How does an antibody hold a surface that is part exposed backbone, part grease and part acid? This site on a HicB-like antitoxin, a bacterial toxin-antitoxin protein, sets β-strands beside a helical face whose hydrophobic side chains are flanked by glutamates. A binder must cover the nonpolar surface without stranding the polar groups around it. All structures and binding outcomes here are computed, not measured.

The target: MAKQRKLHVLEYELAVKVNKDPSGGFVAKSLVWKDCYAQGDTIDEVTNEIASVAASLIELYKEEGLTIPLKEKKTSKAIFRIPVYTS

The starting Fv, our first parent sequence: VH: EVQLVQSGAEVKKPGSSVKVSCKASGGSISSYAVSWVRQAPGQGLEWMGVIIPFFDSIDYAQKFQGRVTITADESTSTAYMELSSLRSEDTAVYYCARTGRGSSSDPFGYWGQGTLVTVSS VL: NFMLTQPHSVSESPGKTVTISCTRSSGRIGASFLQWYQQRPGSAPTTVIYRTSNRPSGVPDRFSGSIDSSSNSASLTISGLKTEDEADYYCQSISAPGSRYVFGGGTKLTVL

A model of the two together, with the target as the first chain:
Amino acid sequence: MAKQRKLHVLEYELAVKVNKDPSGGFVAKSLVWKDCYAQGDTIDEVTNEIASVAASLIELYKEEGLTIPLKEKKTSKAIFRIPVYTS
Amino acid sequence: EVQLVQSGAEVKKPGSSVKVSCKASGGSISSYAVSWVRQAPGQGLEWMGVIIPFFDSIDYAQKFQGRVTITADESTSTAYMELSSLRSEDTAVYYCARTGRGSSSDPFGYWGQGTLVTVSS
Amino acid sequence: NFMLTQPHSVSESPGKTVTISCTRSSGRIGASFLQWYQQRPGSAPTTVIYRTSNRPSGVPDRFSGSIDSSSNSASLTISGLKTEDEADYYCQSISAPGSRYVFGGGTKLTVL
Repeated sequence: MAKQRKLHVLEYELAVKVNKDPSGGFVAKSLVWKDCYAQGDTIDEVTNEIASVAASLIELYKEEGLTIPLKEKKTSKAIFRIPVYTS
Repeated sequence: EVQLVQSGAEVKKPGSSVKVSCKASGGSISSYAVSWVRQAPGQGLEWMGVIIPFFDSIDYAQKFQGRVTITADESTSTAYMELSSLRSEDTAVYYCARTGRGSSSDPFGYWGQGTLVTVSS
Repeated sequence: NFMLTQPHSVSESPGKTVTISCTRSSGRIGASFLQWYQQRPGSAPTTVIYRTSNRPSGVPDRFSGSIDSSSNSASLTISGLKTEDEADYYCQSISAPGSRYVFGGGTKLTVL
């Protein structure tokens, strides 16, 4: 069965799908970034591997001036700013 | 242990097509990236494209876009590369290559023996 | 969209050290991992370095890989050269976008 996870890689969120490989081990694929996939023997291994691959691809895309197809990590700016302005 | 066994050498006329097979023995191709890489006589390695059957993902090098078709049959663990509108400069050894248990950023860990395709008039 | 440039040939005597360079044309060399392949005549390539500096099992420790940001290049270094090291060597990296793979032009190593 496929399992979806959200990972944090640098300043980005990486949504991944993890499936068991029929020949053993696990495969992880980004939901939106087809170049971003990894394999590993355990779920922890493949999770760490796809995060490392994503970091490398982010560096490459930044160097080539390409748009990274991931959401930036969200902050609680609205909550933090609302207390400052209303007090 | 995984071995990639390719179909035999072929001699083709210009304008025709060739289809090379790559069978994985001792393993599966379904969850792995399988690339095709060619090498003209005395020349370097040239990546042609990749298929990842599990993700239904296919990508081709721009140079071969429109002439190359890469497919896979998961039930037989066999990948195929078809190159159409052959020219004399397509004379080369064609390799299939699979990643080990790594990622898109890892090396090609397993290579087929190569298939010589000769295009001559 | 970048190219990897290697010297066409290098030569060195047995027992000595040779370095084969792989220079990236645009962007930083360290933005992605570099692989190195050895290819003997009539054979498919085999991996000697992966992820820039790691050796696969069975590759002697006299093979090493590194990068140099100042020259924007990767290097394969072979120390204690042996005659069996005579081969063609290719560097390889990934190019965005897509799952594109960029090979260097290859270097013929001659051991005299």

Numbering runs sequentially along each chain. Binder residues are marked heavy-chain or light-chain, and unmarked residues belong to the target.

## Step 1: Heavy-chain F54L/S103L

Heavy-chain F54 in CDR-H2 has no consistent partner, while heavy-chain S103 in CDR-H3 rests against the strand residue A38. Swap in both leucines and the predicted binding is weaker, so the parent sequence stays. The complex cannot be placed reliably, leaving no contacts to implicate either mutation.

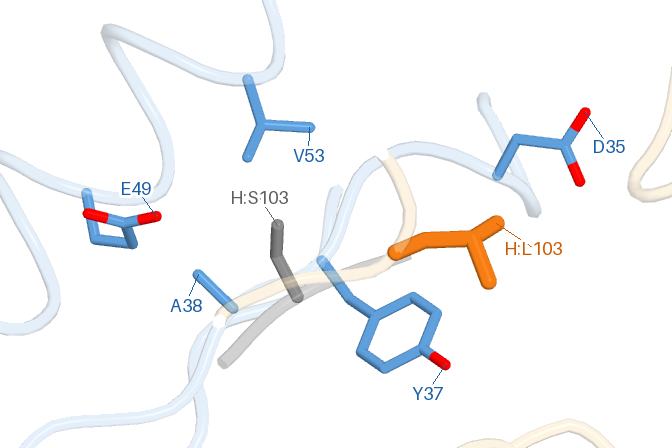
Heavy-chain S103L, with the old side chain gray, the new one orange, and target residues including Y37, A38 and V53 blue. In every panel, a dashed line is a polar contact in that particular model; a bond that most other predictions lack is treated as absent in the text.

## Step 2: Heavy-chain A33F/F55D

Heavy-chain A33 in CDR-H1 grazes Y37, and heavy-chain F55 in CDR-H2 lies against K29 and Y37. Introducing A33F/F55D lowers predicted affinity, and the pair is dropped. Again no dependable structure emerges; crowding and lost aromatic packing are only possibilities.

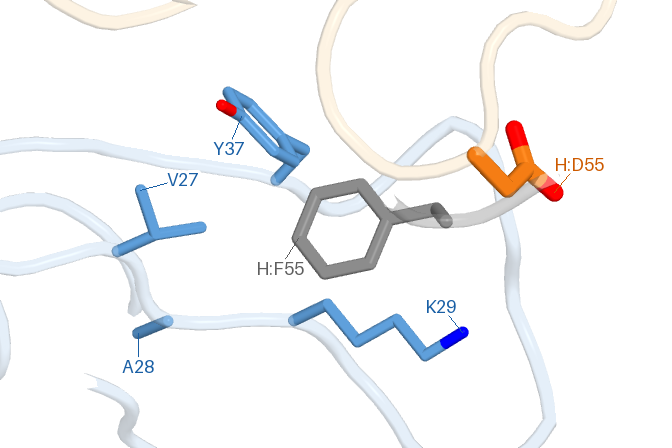
Heavy-chain F55D with target V27, K29 and Y37.

## Step 3: Heavy-chain S104F

This CDR-H3 serine hydrogen-bonds to the D35 backbone and leans on Y37. With S104F, the modelled grip is about the same, and serine stays. The ring contacts D35, L57 and L60, so new packing plausibly repays the lost hydrogen bond.

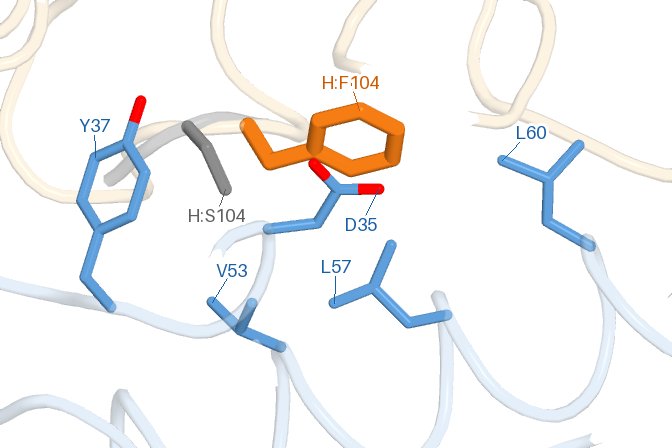
Heavy-chain S104F with target D35, Y37, L57 and L60.

## Step 4: Heavy-chain F55Y/light-chain S99N

Heavy-chain F55 covers K29 and Y37, while light-chain S99 in CDR-L3 brushes K34, D35 and Y37. What the pair does is leave predicted binding much as it was, and neither is kept. The tyrosine lies against K29 and K34, and the asparagine skims D35. CDR-H3 gains hydrogen bonds as light-chain R28 loses its salt bridge to E63, changes that may cancel.

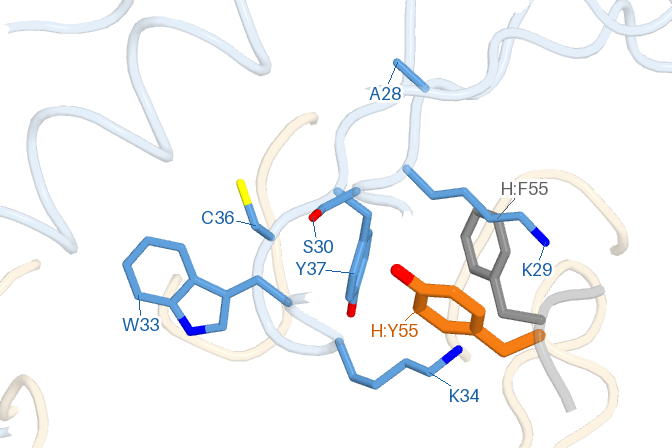
Heavy-chain F55Y with target K29, K34 and Y37.

## Step 5: Heavy-chain S105L

This CDR-H3 serine only just reaches V53 on the helix. Swap in leucine and we get a stronger predicted binder, which becomes the parent sequence. Leucine settles against V53 and L57, probably burying nonpolar surface that a small hydroxyl covers poorly. The backbone of light-chain A96 also gains a hydrogen bond to E64.

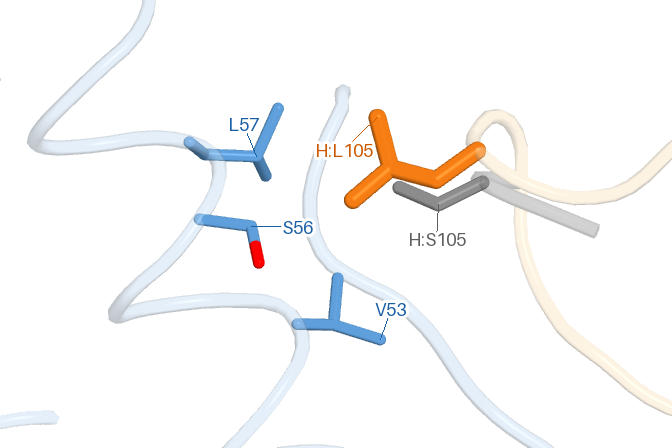
Heavy-chain S105L with target V53, S56 and L57.

## Step 6: Heavy-chain S57R

This CDR-H2 serine sits against the loop residue K34. Introducing arginine keeps predicted affinity roughly level, so the parent sequence stands. Arginine retains that contact, hydrogen-bonds to the K34 backbone and forms a salt bridge with D35. Desolvation costs, or packing lost by heavy-chain F54 and F55, may offset these additions.

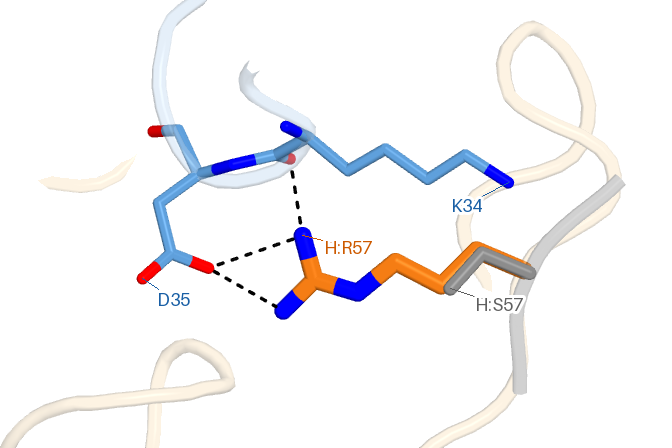
Heavy-chain S57R with target K34 and D35.

## Step 7: Heavy-chain S31N

In the current parent sequence, this CDR-H1 serine makes only glancing contact with D21, P22, V27 and Q39. With S31N, the binder is predicted to grip better, and the mutation is carried forward. Asparagine hydrogen-bonds to D21 and K29 and nestles against V27 and K29. Its amide, both donor and acceptor, seems well matched to a neighbouring acid and base.

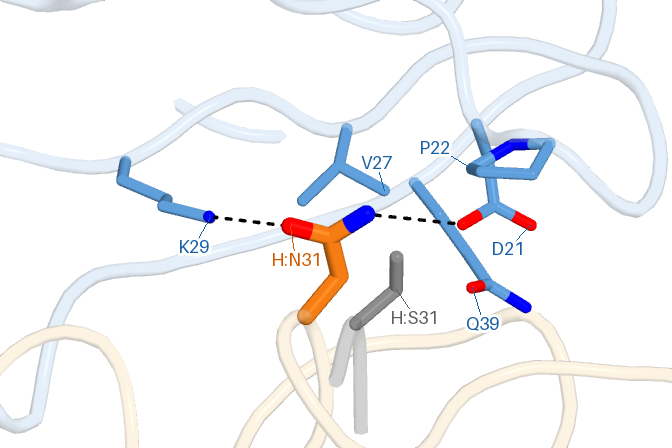
Heavy-chain S31N with target D21, V27 and K29.

## Step 8: Heavy-chain F55Y

The phenylalanine now contacts S30, W33 and K34. The computed effect of tyrosine alone is to leave binding about where it was, and it is not retained. It hydrogen-bonds to the backbones of S30, W33 and C36, but these bonds may merely replace ones made with water.

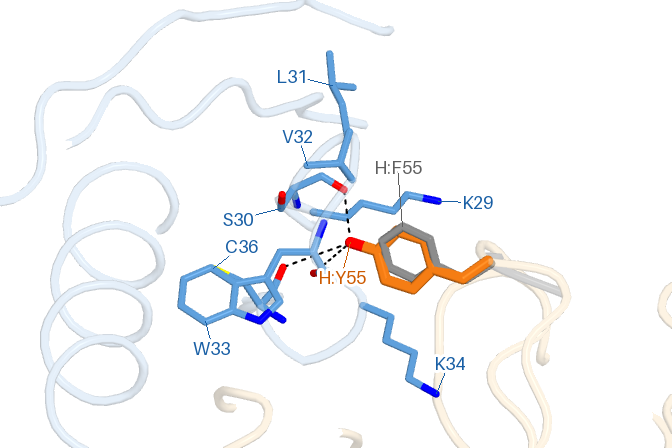
Heavy-chain F55Y with target S30, W33, K34 and C36.

## Step 9: Heavy-chain G100R/light-chain R28S

Heavy-chain G100 in CDR-H3 hydrogen-bonds through its backbone to Q39, and light-chain R28 in CDR-L1 forms salt bridges with E59 and E63. Make both swaps and the binder is predicted to weaken, so neither is kept. The new arginine scarcely meets Q39, and the serine only grazes E63. Losing the salt bridges is a likely cost, but replacing glycine may also disturb CDR-H3, and the two effects cannot be separated.

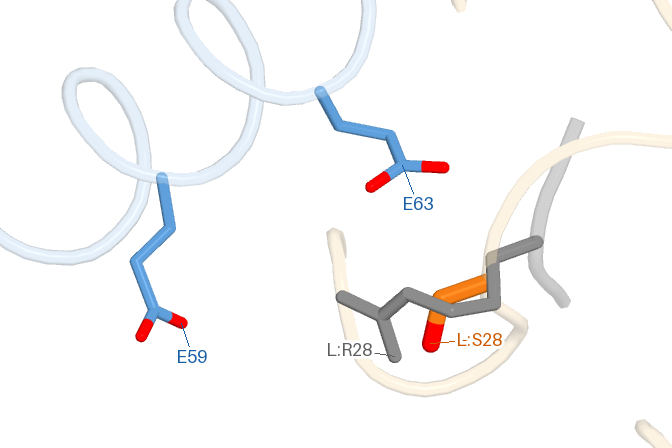
Light-chain R28S with target E59 and E63.

## Step 10: Heavy-chain S104G

This serine still bonds to the D35 backbone and rests on Y37. Introducing glycine lowers predicted affinity, and serine remains. Only faint contact with those residues survives. Unlike phenylalanine, glycine apparently offers nothing in exchange for the hydroxyl, and it may loosen the loop.

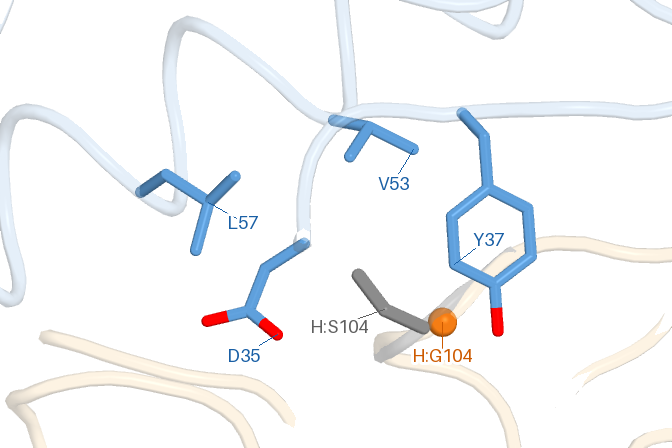
Heavy-chain S104G with target D35 and Y37.

## Step 11: Heavy-chain R101K/light-chain I94F

Heavy-chain R101 in CDR-H3 pairs with D41 and meets Q39 through packing and a backbone hydrogen bond; light-chain I94 in CDR-L3 brushes L60. With both mutations, the modelled grip improves, giving a new parent sequence.

Their own contacts do not explain this, since lysine only skims Q39 and phenylalanine only skims L60. Nearby, heavy-chain S103 and S104 gain hydrogen bonds to the backbones of Q39 and Y37, respectively, although CDR-H2 loses polar contacts with K34. CDR-H3 may sit better along the strand, but neither mutation can be credited alone.

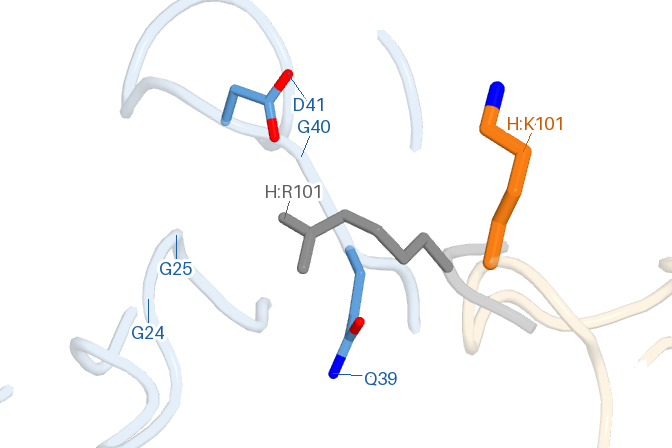
Heavy-chain R101K with target Q39 and D41.

## Step 12: Light-chain A96V

This CDR-L3 alanine tucks against L60, Y61 and E64, its backbone hydrogen-bonded to E64. What valine does is reduce predicted binding, so alanine stays. Valine additionally reaches L66 but loses the hydrogen bond, suggesting that its branched side chain displaces a closely fitted backbone.

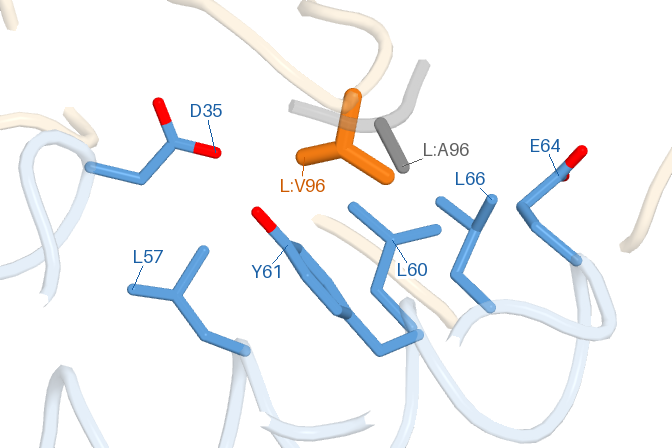
Light-chain A96V with target L60, Y61, E64 and L66.

## Step 13: Heavy-chain K101L/S103W

Heavy-chain K101 lightly touches Q39, while heavy-chain S103 fits against A38 and bonds to the Q39 backbone. Swap in K101L/S103W and the binder is predicted to be far weaker; the pair is discarded. Leucine finds no lasting partner, and tryptophan loses the hydrogen bond while only brushing Y37 and A38. The indole may be too bulky here, though either mutation could contribute.

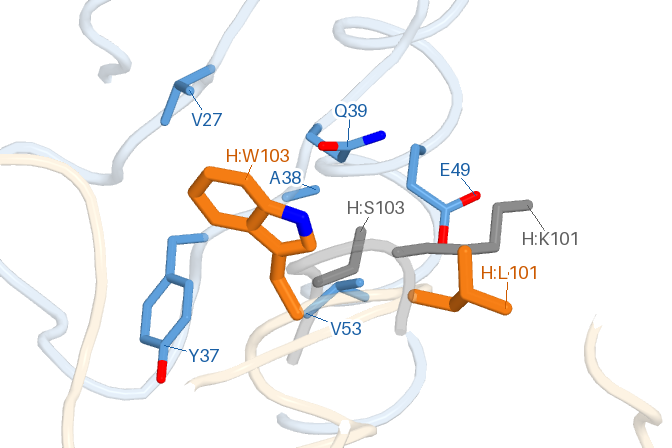
Heavy-chain K101L/S103W with target Y37, A38 and Q39.

## Step 14: Heavy-chain Y32K/S104Y

Heavy-chain Y32 in CDR-H1 hydrogen-bonds to D21 and Q39 and lies against the latter; heavy-chain S104 bonds to the backbones of D35 and Y37. Introducing Y32K/S104Y sharply lowers predicted affinity, and the parent sequence stands.

Lysine forms a salt bridge with D21 and still bonds to Q39, but loses the packing. The new tyrosine contacts D35, Y37 and L57 without serine's hydrogen bonds, and heavy-chain L105 comes off L57. Phenylalanine was tolerated before that leucine arrived, so ring and leucine may compete for space, although the lysine could share the blame.

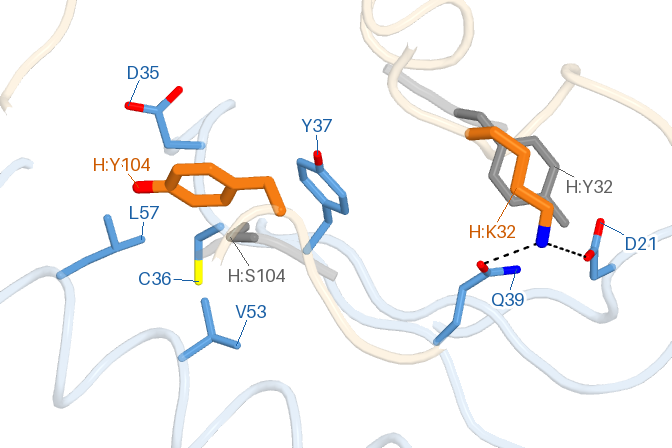
Heavy-chain Y32K/S104Y with target D21, D35, Y37, Q39 and L57.

## Step 15: Heavy-chain S103Y

Here the serine that meets A38 and the Q39 backbone changes alone. With S103Y, the predicted grip is worse, and serine is retained. Tyrosine spans A38, E49 and V53 but gives up the hydrogen bond to Q39, which appears to matter more than the added packing.

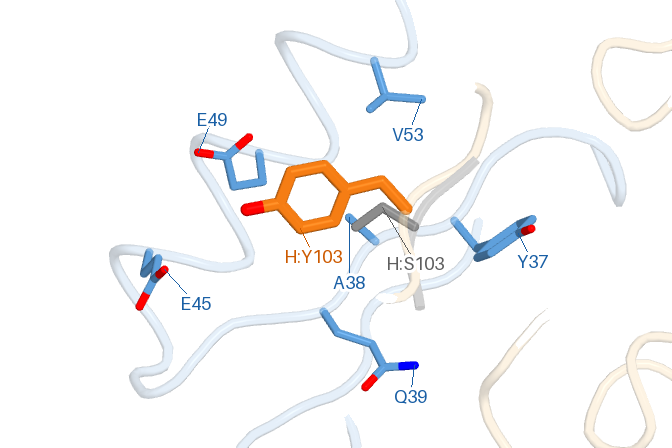
Heavy-chain S103Y with target A38, Q39, E49 and V53.

## What this target wants

The top-ranked variant carries heavy-chain S31N/R101K/S105L and light-chain I94F, and is predicted to bind far better than the starting Fv.

Its sequence: VH: EVQLVQSGAEVKKPGSSVKVSCKASGGSISNYAVSWVRQAPGQGLEWMGVIIPFFDSIDYAQKFQGRVTITADESTSTAYMELSSLRSEDTAVYYCARTGKGSSLDPFGYWGQGTLVTVSS VL: NFMLTQPHSVSESPGKTVTISCTRSSGRIGASFLQWYQQRPGSAPTTVIYRTSNRPSGVPDRFSGSIDSSSNSASLTISGLKTEDEADYYCQSFSAPGSRYVFGGGTKLTVL

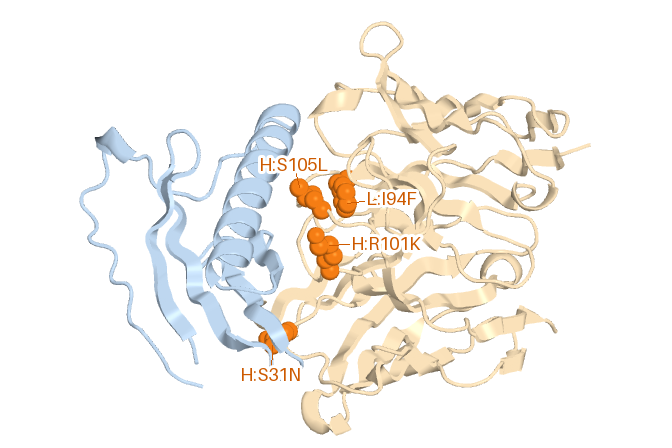
The whole final complex, with the target pale blue, the binder pale orange and side chains that differ from the start as orange spheres.

The predictions favor a CDR-H3 that is small and polar along the strand and hydrophobic against the helix. Serines at heavy-chain 103 and 104 bond to the backbones of D35, Y37 and Q39, while leucine at heavy-chain 105 covers L57. Beside them, an amide at heavy-chain 31 links D21 and K29, heavy-chain Y32 engages D21 and Q39, and aromatic rings at heavy-chain 54 and 55 lie over K29.

On the helical side, the favored design keeps a small alanine at light-chain 96. Light-chain R28 pairs with E59 and E63, and light-chain R51 with E49, though neither arginine is tested alone. Heavy-chain K101 and light-chain F94 are supported only as a pair.

The predictions argue against bulk at heavy-chain 103 or light-chain 96 and glycine at heavy-chain 104. Here, extra packing bought by surrendering a hydrogen bond involving the backbone tends to bring no predicted gain, and often a loss.